# Designing a minibinder for UDP-glucose 4-epimerase

The target is UDP-glucose 4-epimerase from Methanohalophilus.

Target sequence: MRNLLEGEHTYFTGCNRFIPTCVGNSHANNLHHRRTHLKRFVYFSSAAIYGDTLHTPIDENHPTQPLSPYGVSKLAGEQYALMYHRAFGLPVAVLRPFNIYSPRQDPSNPYSGVITKFIERAKAGQSPVIFGDGEQTRDFISVHDIVDLVELLVEKDAAIGRVFNAGTGTQTAVNRLAEIVLEVFGSDLALEYREARTGDIRHSVADISAAKTLGFVPQVSLEEGLAEFAGE

Starting binder: MAAKLRVTKEQARFLRRYRKAHRKASKKFIEALKRLLAEYVEEKAGGDEEAKEELEEEAEEVTDAYKEVFETEDALIKAVLEAYDDQ

In silico complex, binder last:
């Protein structure tokens, strides 16, 4: 997946990135020849580190018991990033994205694939396929809102050394997701159901109270964000 | 006021040496892991092409997880060293 942010100072798509100091400077500050330094190292962790949900909404103090090599790797990287902050003073902020969606989805997220699959089937004139009863819920966050939160993590010193869920705080049933996709593509098709998959998490929704302390407010509704896919 | 980078000259020297060794060891580890997993996939699939494809996807997930950890630490060391050099 291509980088979701254009520019030399910010990259993501499940990759670790550091952000050089120029993001926080205005044009007027540059006219005063202000020197800049490393402003932030933003580590992209994942909600996959939480594993089985013990309570919802999931806050950042929820136990971390990943159920996949991907989740283990993200937890390990998060621990390294926070250790380098404590040991060396590196200005680290940690992002824990829930289900990011964009026109070009990252296939590494278990439920980022469900939107992609639903859209591809809708484009092909086929019914969305739901595993289970479809009442399982997820927190789907637009890549545009992820970008907004990353900018806050870079600009706000209060983010240094802290961990932030990146979600909307809104539960969306997979049934409702399928309905929105069909509506966006103008389809009358019925939903298809198959046996539930072993190990699927029933409900996953972010507590975003920590991100809200930085001024984060999700701006993109699922309906608005999915309409972008149809405009391709 | 703002968090200050706390890296001594000796720590920076250590991190440069460590990074070089870490990159070399990480590359060798990934190469060996891929060979081991490829052997396992062939043996376990037993000529079944669908089973082989599924096992290859699982093997890639394992390999990618190790790469994520190694690349994460390399990026962190790089960031510390660049900040130190800019002081």
């Amino acid at each position: 997946m291509r980088n979701l942010l254009e520019g030399e100072h910010t990259y993501f798509t499940g990759c670790n990135r550091f952000i050089p100091t120029c993001v926080g400077n205005s044009h007027a500050n540059n006219l005063h020849h202000r020197r800049t330094h490393l402003k932030r190292f933003v580590y992209f962790s994942s909600a996959a580190i939480y594993g089985d949900t013990l309570h919802t909404p999931i806050d950042e103090n929820h136990p971390t018991q990943p159920l996949s090599p991907y989740g283990v790797s993200k937890l390990a990287g998060e621990q390294y990033a926070l250790m380098y902050h404590r040991a060396f003073g590196l200005p680290v902020a940690v992002l824990r994205p829930f289900n990011i969606y964009s026109p070009r989805q990252d296939p590494s997220n278990p439920y980022s694939g469900v939107i992609t699959k639903f859209i591809e089937r809708a484009k092909a004139g086929q019914s969305p396929v739901i595993f289970g009863d479809g009442e399982q819920t997820r927190d789907f966050i637009s890549v545009h809102d992820i970008v907004d939160l990353v900018e806050l993590l870079v600009e706000k010193d209060a983010a240094i050394g802290r961990v932030f869920n990146a979600g909307t705080g809104t539960q969306t049933a997979v049934n409702r997701l399928a309905e929105i996709v069909l509506e966006v593509f103008g389809s009358d098709l019925a939903l298809e159901y198959r046996e539930a998959r072993t190990g699927d998490i029933r409900h996953s929704v972010a507590d975003i109270s920590a991100a809200k302390t930085l001024g984060f407010v999700p701006q993109v509704s699922l309906e608005e964000g999915l309409a972008e896919f149809a405009g391709e | 006021m703002a968090a200050k980078l706390r890296v001594t000259k000796e720590q920076a020297r250590f991190l440069r040496r460590y990074r070089k060794a870490h990159r070399k060891a990480s590359k060798k580890f990934i190469e060996a892991l891929k060979r081991l997993l490829a052997e396992y996939v062939e043996e376990k699939a037993g000529g079944d092409e669908e089973a082989k494809e599924e096992l290859e996807e699982e093997a890639e997930e394992v390999t990618d997880a190790y790469k994520e950890v190694f690349e994460t630490e390399d990026a962190l060391i790089k960031a510390v060293l660049e900040a130190y050099d800019d002081q």

Nothing here is measured in a lab: every structure and outcome is a computed prediction.

## The N-terminal loop and helix 2

What happens to predicted binding in the A3F/K78S mutant?

Result: It likely goes up. In the binder's loop, A3 only grazes target G89, whereas the larger F3 rests against target P91, plausibly adding hydrophobic contact. In helix 2, S78 brushes target Y11, where K78 has no lasting partner. Binder V80 also gains target F88, and binder E82 hydrogen-bonds to target H9. Either replacement could be responsible, and both pass into the new parent.

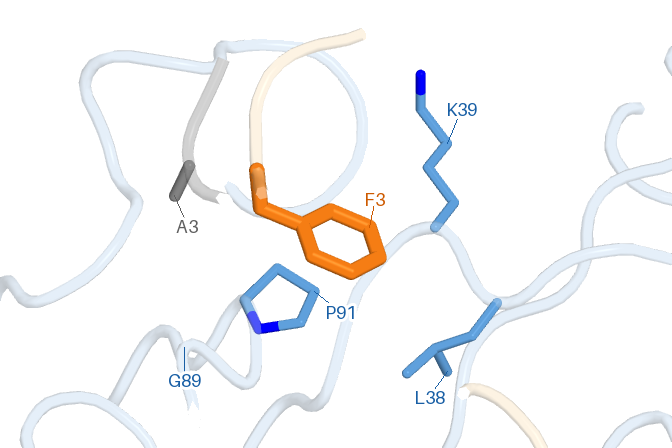
A3F near target L38, G89 and P91, with the old side chain gray, the new one orange and target residues blue. These views use one predicted model apiece and draw its polar contacts as dashes; the text counts only contacts that most of the models share.

Is the L76I/I77L mutant predicted to be the better binder?

Result: No, predicted far worse. Both helix 2 residues keep their target partners: F41, Y80, A81 and Y84 for position 76, and Y84 for 77. Yet binder A79 loses target L90, and binder V80 loses target Y84 and F88. Moving a side-chain branch may be enough to unseat the next helical turn. The parent stays.

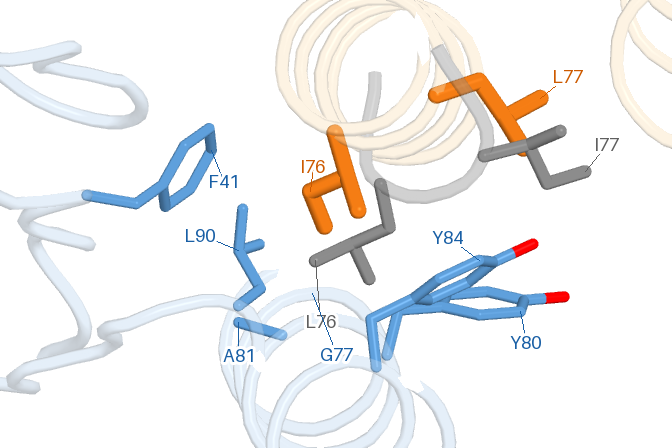
L76I/I77L among target F41, Y80, A81 and Y84.

Is modelled binding better after A65P/L76Q/A83L, or not?

Result: It is much worse. In the parent, A65 meets target P69, A83 meets target L38, and L76 fills a largely aromatic patch. The mutant cannot be placed reliably, so its contacts are unknown. A helix-breaking proline, a polar group in that patch or added bulk at 83 could each be to blame.

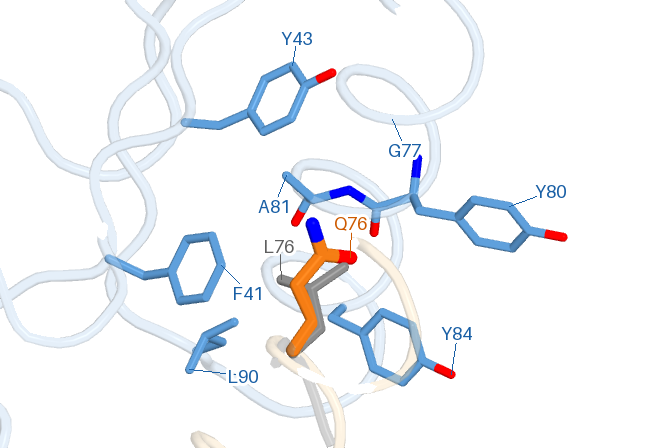
L76Q with target F41, Y80, A81 and Y84.

Which direction does predicted binding move with Q11T/A21L/I77M?

Result: Upward. In helix 1, T11 settles against target F88, which Q11 hardly reaches, while position 21 has no consistent target partner before or after. M77 keeps the contact I77 makes with target Y84, and its flexible chain may suit the ring. No single replacement can be credited, and all three carry forward.

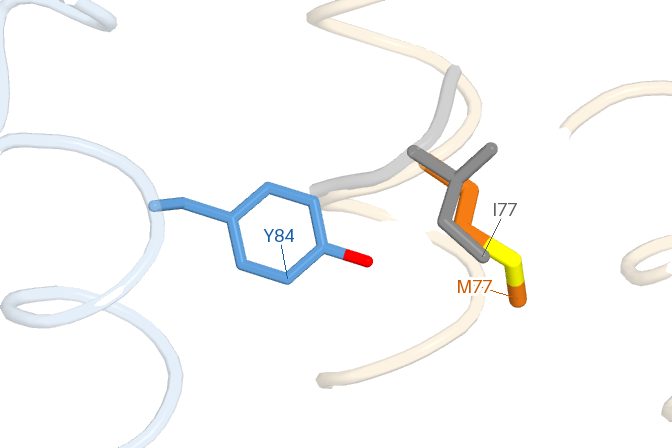
I77M beside target Y84.

## Around target Y80, F41 and F88

Is the R6W/E73P/A75V mutant expected to keep, gain or lose binding?

Result: Likely to lose a great deal. In the loop, W6 keeps the backbone pairing with target F88 and adds target G89, but lacks R6's hydrogen bonds to the backbone of target H85 and R86. P73 still touches target Y80, without E73's hydrogen bond, and may distort helix 2. V75 adds target T13 to its F41 contact, while binder E61 and V69 lose target P69 and Y80, respectively.

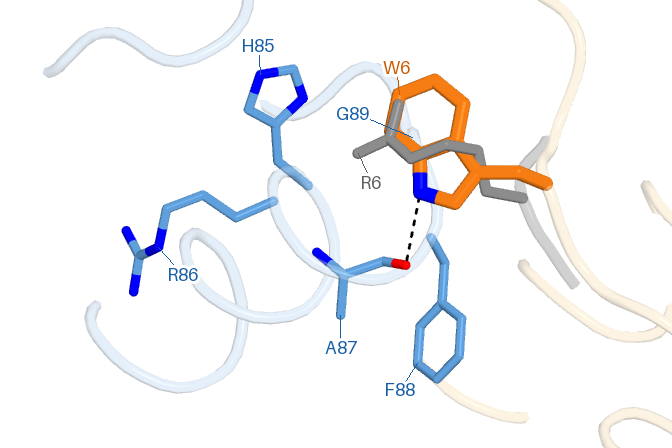
R6W beside target H85, R86, F88 and G89.

What happens to predicted binding in the E73D/A79M mutant?

Result: It likely drops sharply. The shorter D73 moves its hydrogen bond from target Y80 to Y84. A79 nestles among target Y11, F41 and L90, but M79 keeps only the last two. Binder A75 and A83 also lose target F41 and L38, suggesting that methionine props the helix away from the surface.

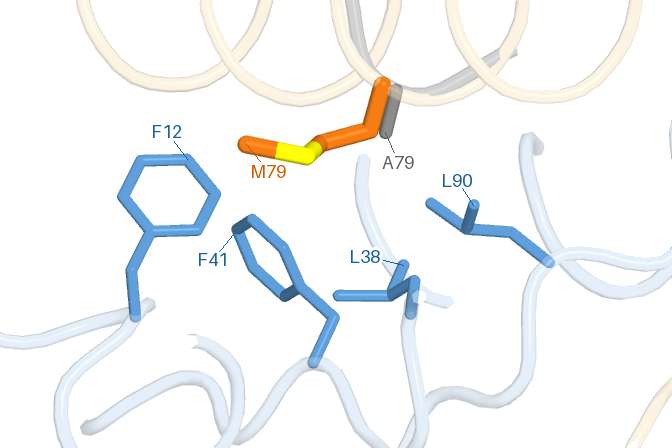
A79M near target L38, F41 and L90, with the old binder laid onto the new pose.

## The ends of the interface

Is the F3L/E60D/E68Y mutant predicted to be the better binder?

Result: No, predicted worse. The smaller L3 holds target P91 but loses L38, and position 60 only skims target Y111 either way. In helix 2, Y68 hydrogen-bonds to target Y43, K74 and the F44 backbone, but cannot reproduce E68's salt bridge with K74. The binder also shifts position. The new hydrogen bonds may not repay the lost charge pairing and loop packing.

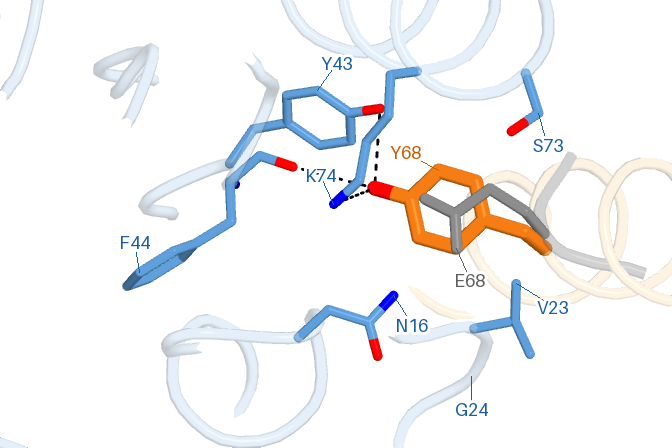
E68Y among target Y43, F44, S73 and K74.

Is modelled binding better after E73S/A79V, or not?

Result: It is far worse. S73 gives up the hydrogen bond to target Y80 and scarcely reaches the ring. V79 keeps alanine's partners and adds target L38, but binder V80 loses target F88 and binder A83 loses L38. Extra bulk at 79 may again displace its neighbours, although position 73 changes here too.

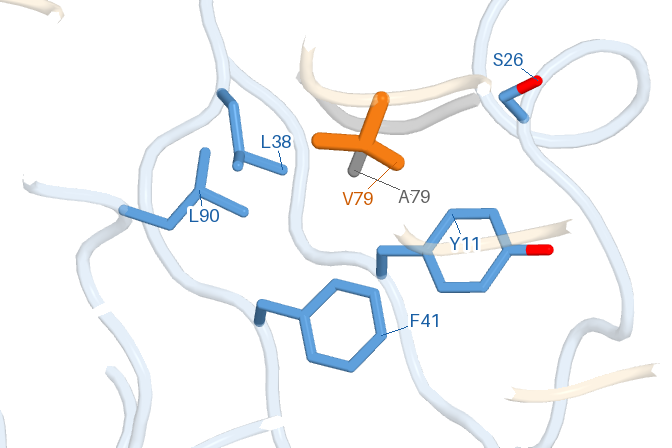
A79V among target Y11, L38, F41 and L90.

Which direction does predicted binding move with R6Y/E60D/E73Y?

Result: Steeply downward. No dependable arrangement of the complex emerges. Tyrosines replace R6, which hydrogen-bonds to the target backbone, and E73, which lies against target Y80. Either ring might fit poorly; the marginal position 60 seems a less likely cause.

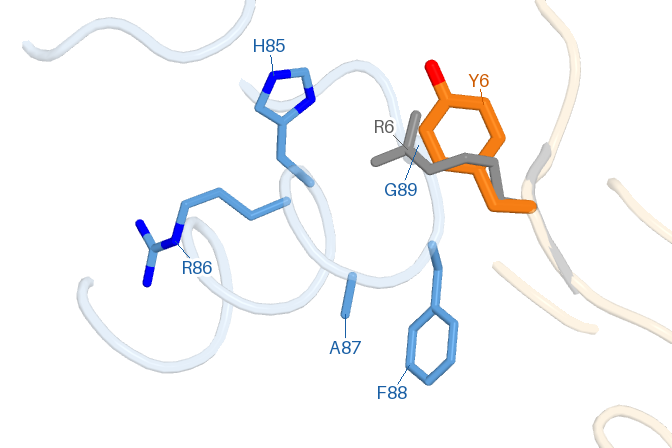
R6Y near target H85, R86 and F88.

## The hydrophobic face of helix 2

Is the A79I/V80F mutant expected to keep, gain or lose binding?

Result: Likely to lose heavily. The parent's V80 fits against target Y84, F88 and L90, right beside the snug A79. With both enlarged, the binder finds no convincing placement. The chemistry remains hydrophobic, so crowding is a reasonable guess.

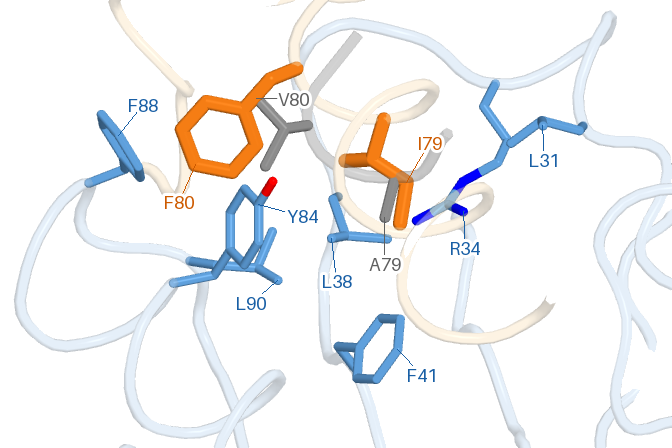
A79I/V80F near target F41, Y84, F88 and L90.

What happens to predicted binding in the L5K/E68N/L76R mutant?

Result: It likely falls a long way. The model is too uncertain to assign contacts. Loop residue L5 only grazes target F88 in the parent, so the other replacements are stronger suspects: N68 cannot form a salt bridge with target K74, and R76 brings a charge to the hydrophobic patch around target F41 and A81.

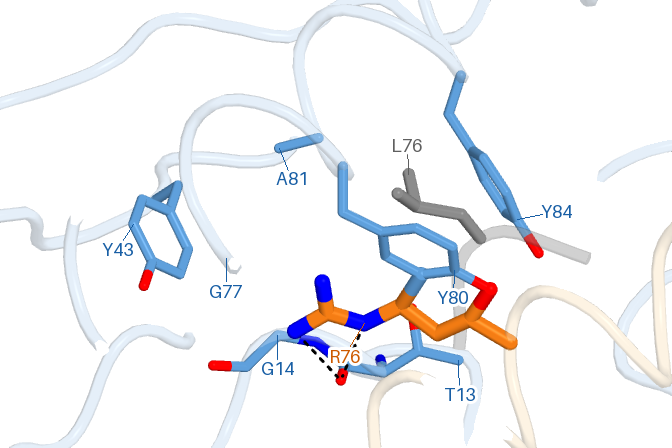
L76R with target Y43, Y80, A81 and Y84.

## The chain ends and nearby helical turns

Is the M1P/E73V/D86A mutant predicted to be the better binder?

Result: Yes, predicted better. Position 1 has no regular target contact as either residue. V73 lies against target Y80 without a hydrogen bond, so E73's bond appears dispensable. Near the C-terminus, A86 skims target T36 and H37, dropping D86's faint contact with R35. Binder S78 gains a backbone hydrogen bond with target Y11, and binder E82 gains one through its side chain with target T36, hinting that this end seats better. All three replacements join the parent, their separate effects unknown.

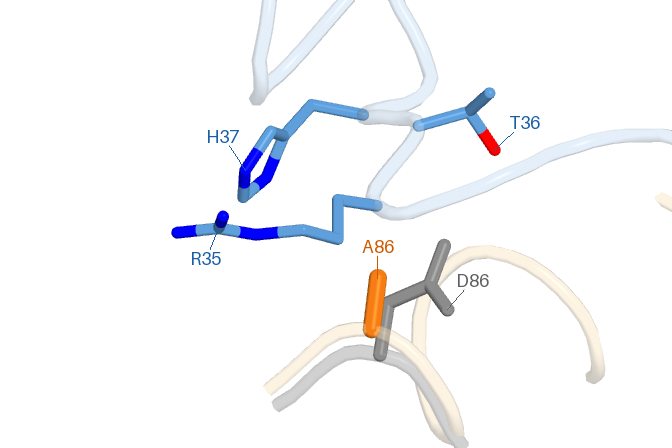
D86A beside target R35, T36 and H37.

Is modelled binding better after V80Y/A83V, or not?

Result: It is considerably worse. Of valine's three target partners, the binder's new tyrosine keeps F88 and loses Y84 and L90. V83 still meets target L38, but binder F3, V7 and V69 all lose contacts. A ring at position 80 is probably too large, though V83 may contribute.

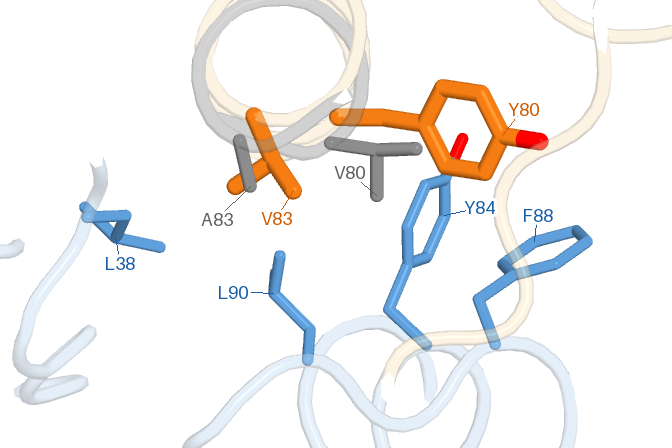
V80Y/A83V among target L38, Y84, F88 and L90.

Which direction does predicted binding move with T11M/A75S/A86Y?

Result: Nowhere; it stays about flat. M11 sits more firmly on target F88, S75 retains target F41, and Y86 lies more fully against target T36 and H37. Meanwhile, binder S78 loses target Y11 and binder V69 loses target Y80. Gains and losses may cancel, and the parent is retained.

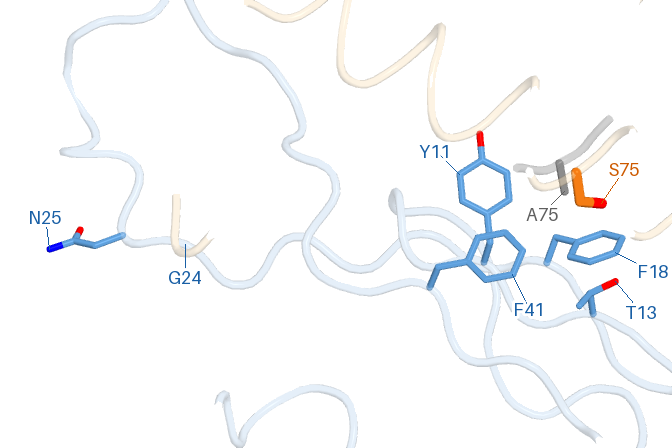
A75S near target Y11, T13 and F41.

Is the R6Q/V7F/E82S mutant expected to keep, gain or lose binding?

Result: Likely to lose substantially. Q6 loses arginine's hydrogen bonds with the backbone of target R86 and F88, while F7 contacts F88 just as valine does. In helix 2, S82 appears too short to replace E82's hydrogen bonds to target H9, Y11 and T36. Binder S78 loses target Y11 as well. The loop and helix both give up polar anchors, and either loss could matter.

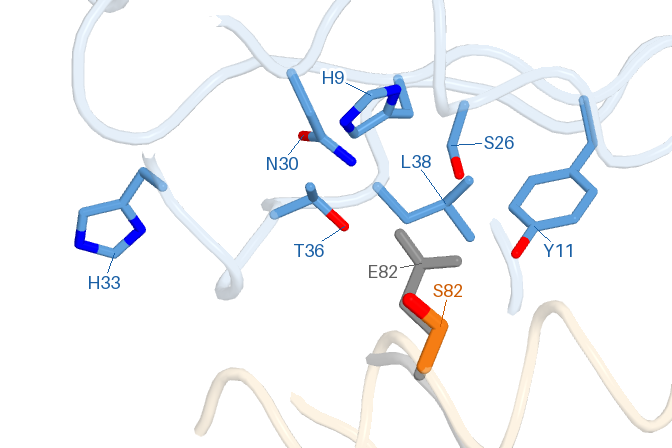
E82S near target H9, Y11 and T36.

## What this target wants from a binder

The best design carries M1P/A3F/Q11T/A21L/E73V/I77M/K78S/D86A. It is predicted to bind far better than the starting binder, with a confidently modelled interface.

Final binder: PAFKLRVTKETARFLRRYRKLHRKASKKFIEALKRLLAEYVEEKAGGDEEAKEELEEEAEEVTDAYKEVFETVDALMSAVLEAYDAQ

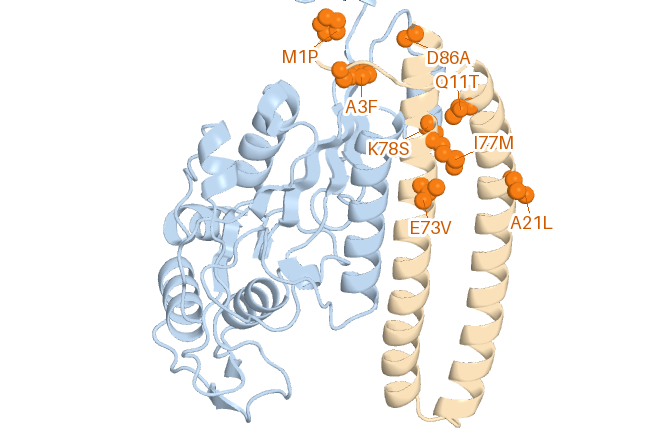
The final complex, with the target pale blue, the binder pale orange and side chains that differ from the start as orange spheres.

Every mutant combines replacements, so preferences at single positions are inferences. The predictions favor a closely fitted hydrophobic face on helix 2: L76 against target F41, Y80, A81 and Y84, a small A79 among target Y11, F41 and L90, V80 against target Y84, F88 and L90, and A83 beside target L38. Binder V73 and M77 suit the rings of target Y80 and Y84, respectively.

Around that face, they favor an acidic E68 for target K74 and Y43, and a long polar E82 for target H9, Y11 and T36, supported by a small S78. In the loop, they favor an aromatic F3 on target L38 and P91, and R6 along the target backbone at R86 and F88.

The predictions argue against extra bulk at binder positions 79, 80 and 83, polar or beta-branched residues at 76, proline within helix 2, and giving up R6, E68 or E82. Larger side chains that add a local contact often coincide with losses nearby, so the fit of the whole helix seems to matter most.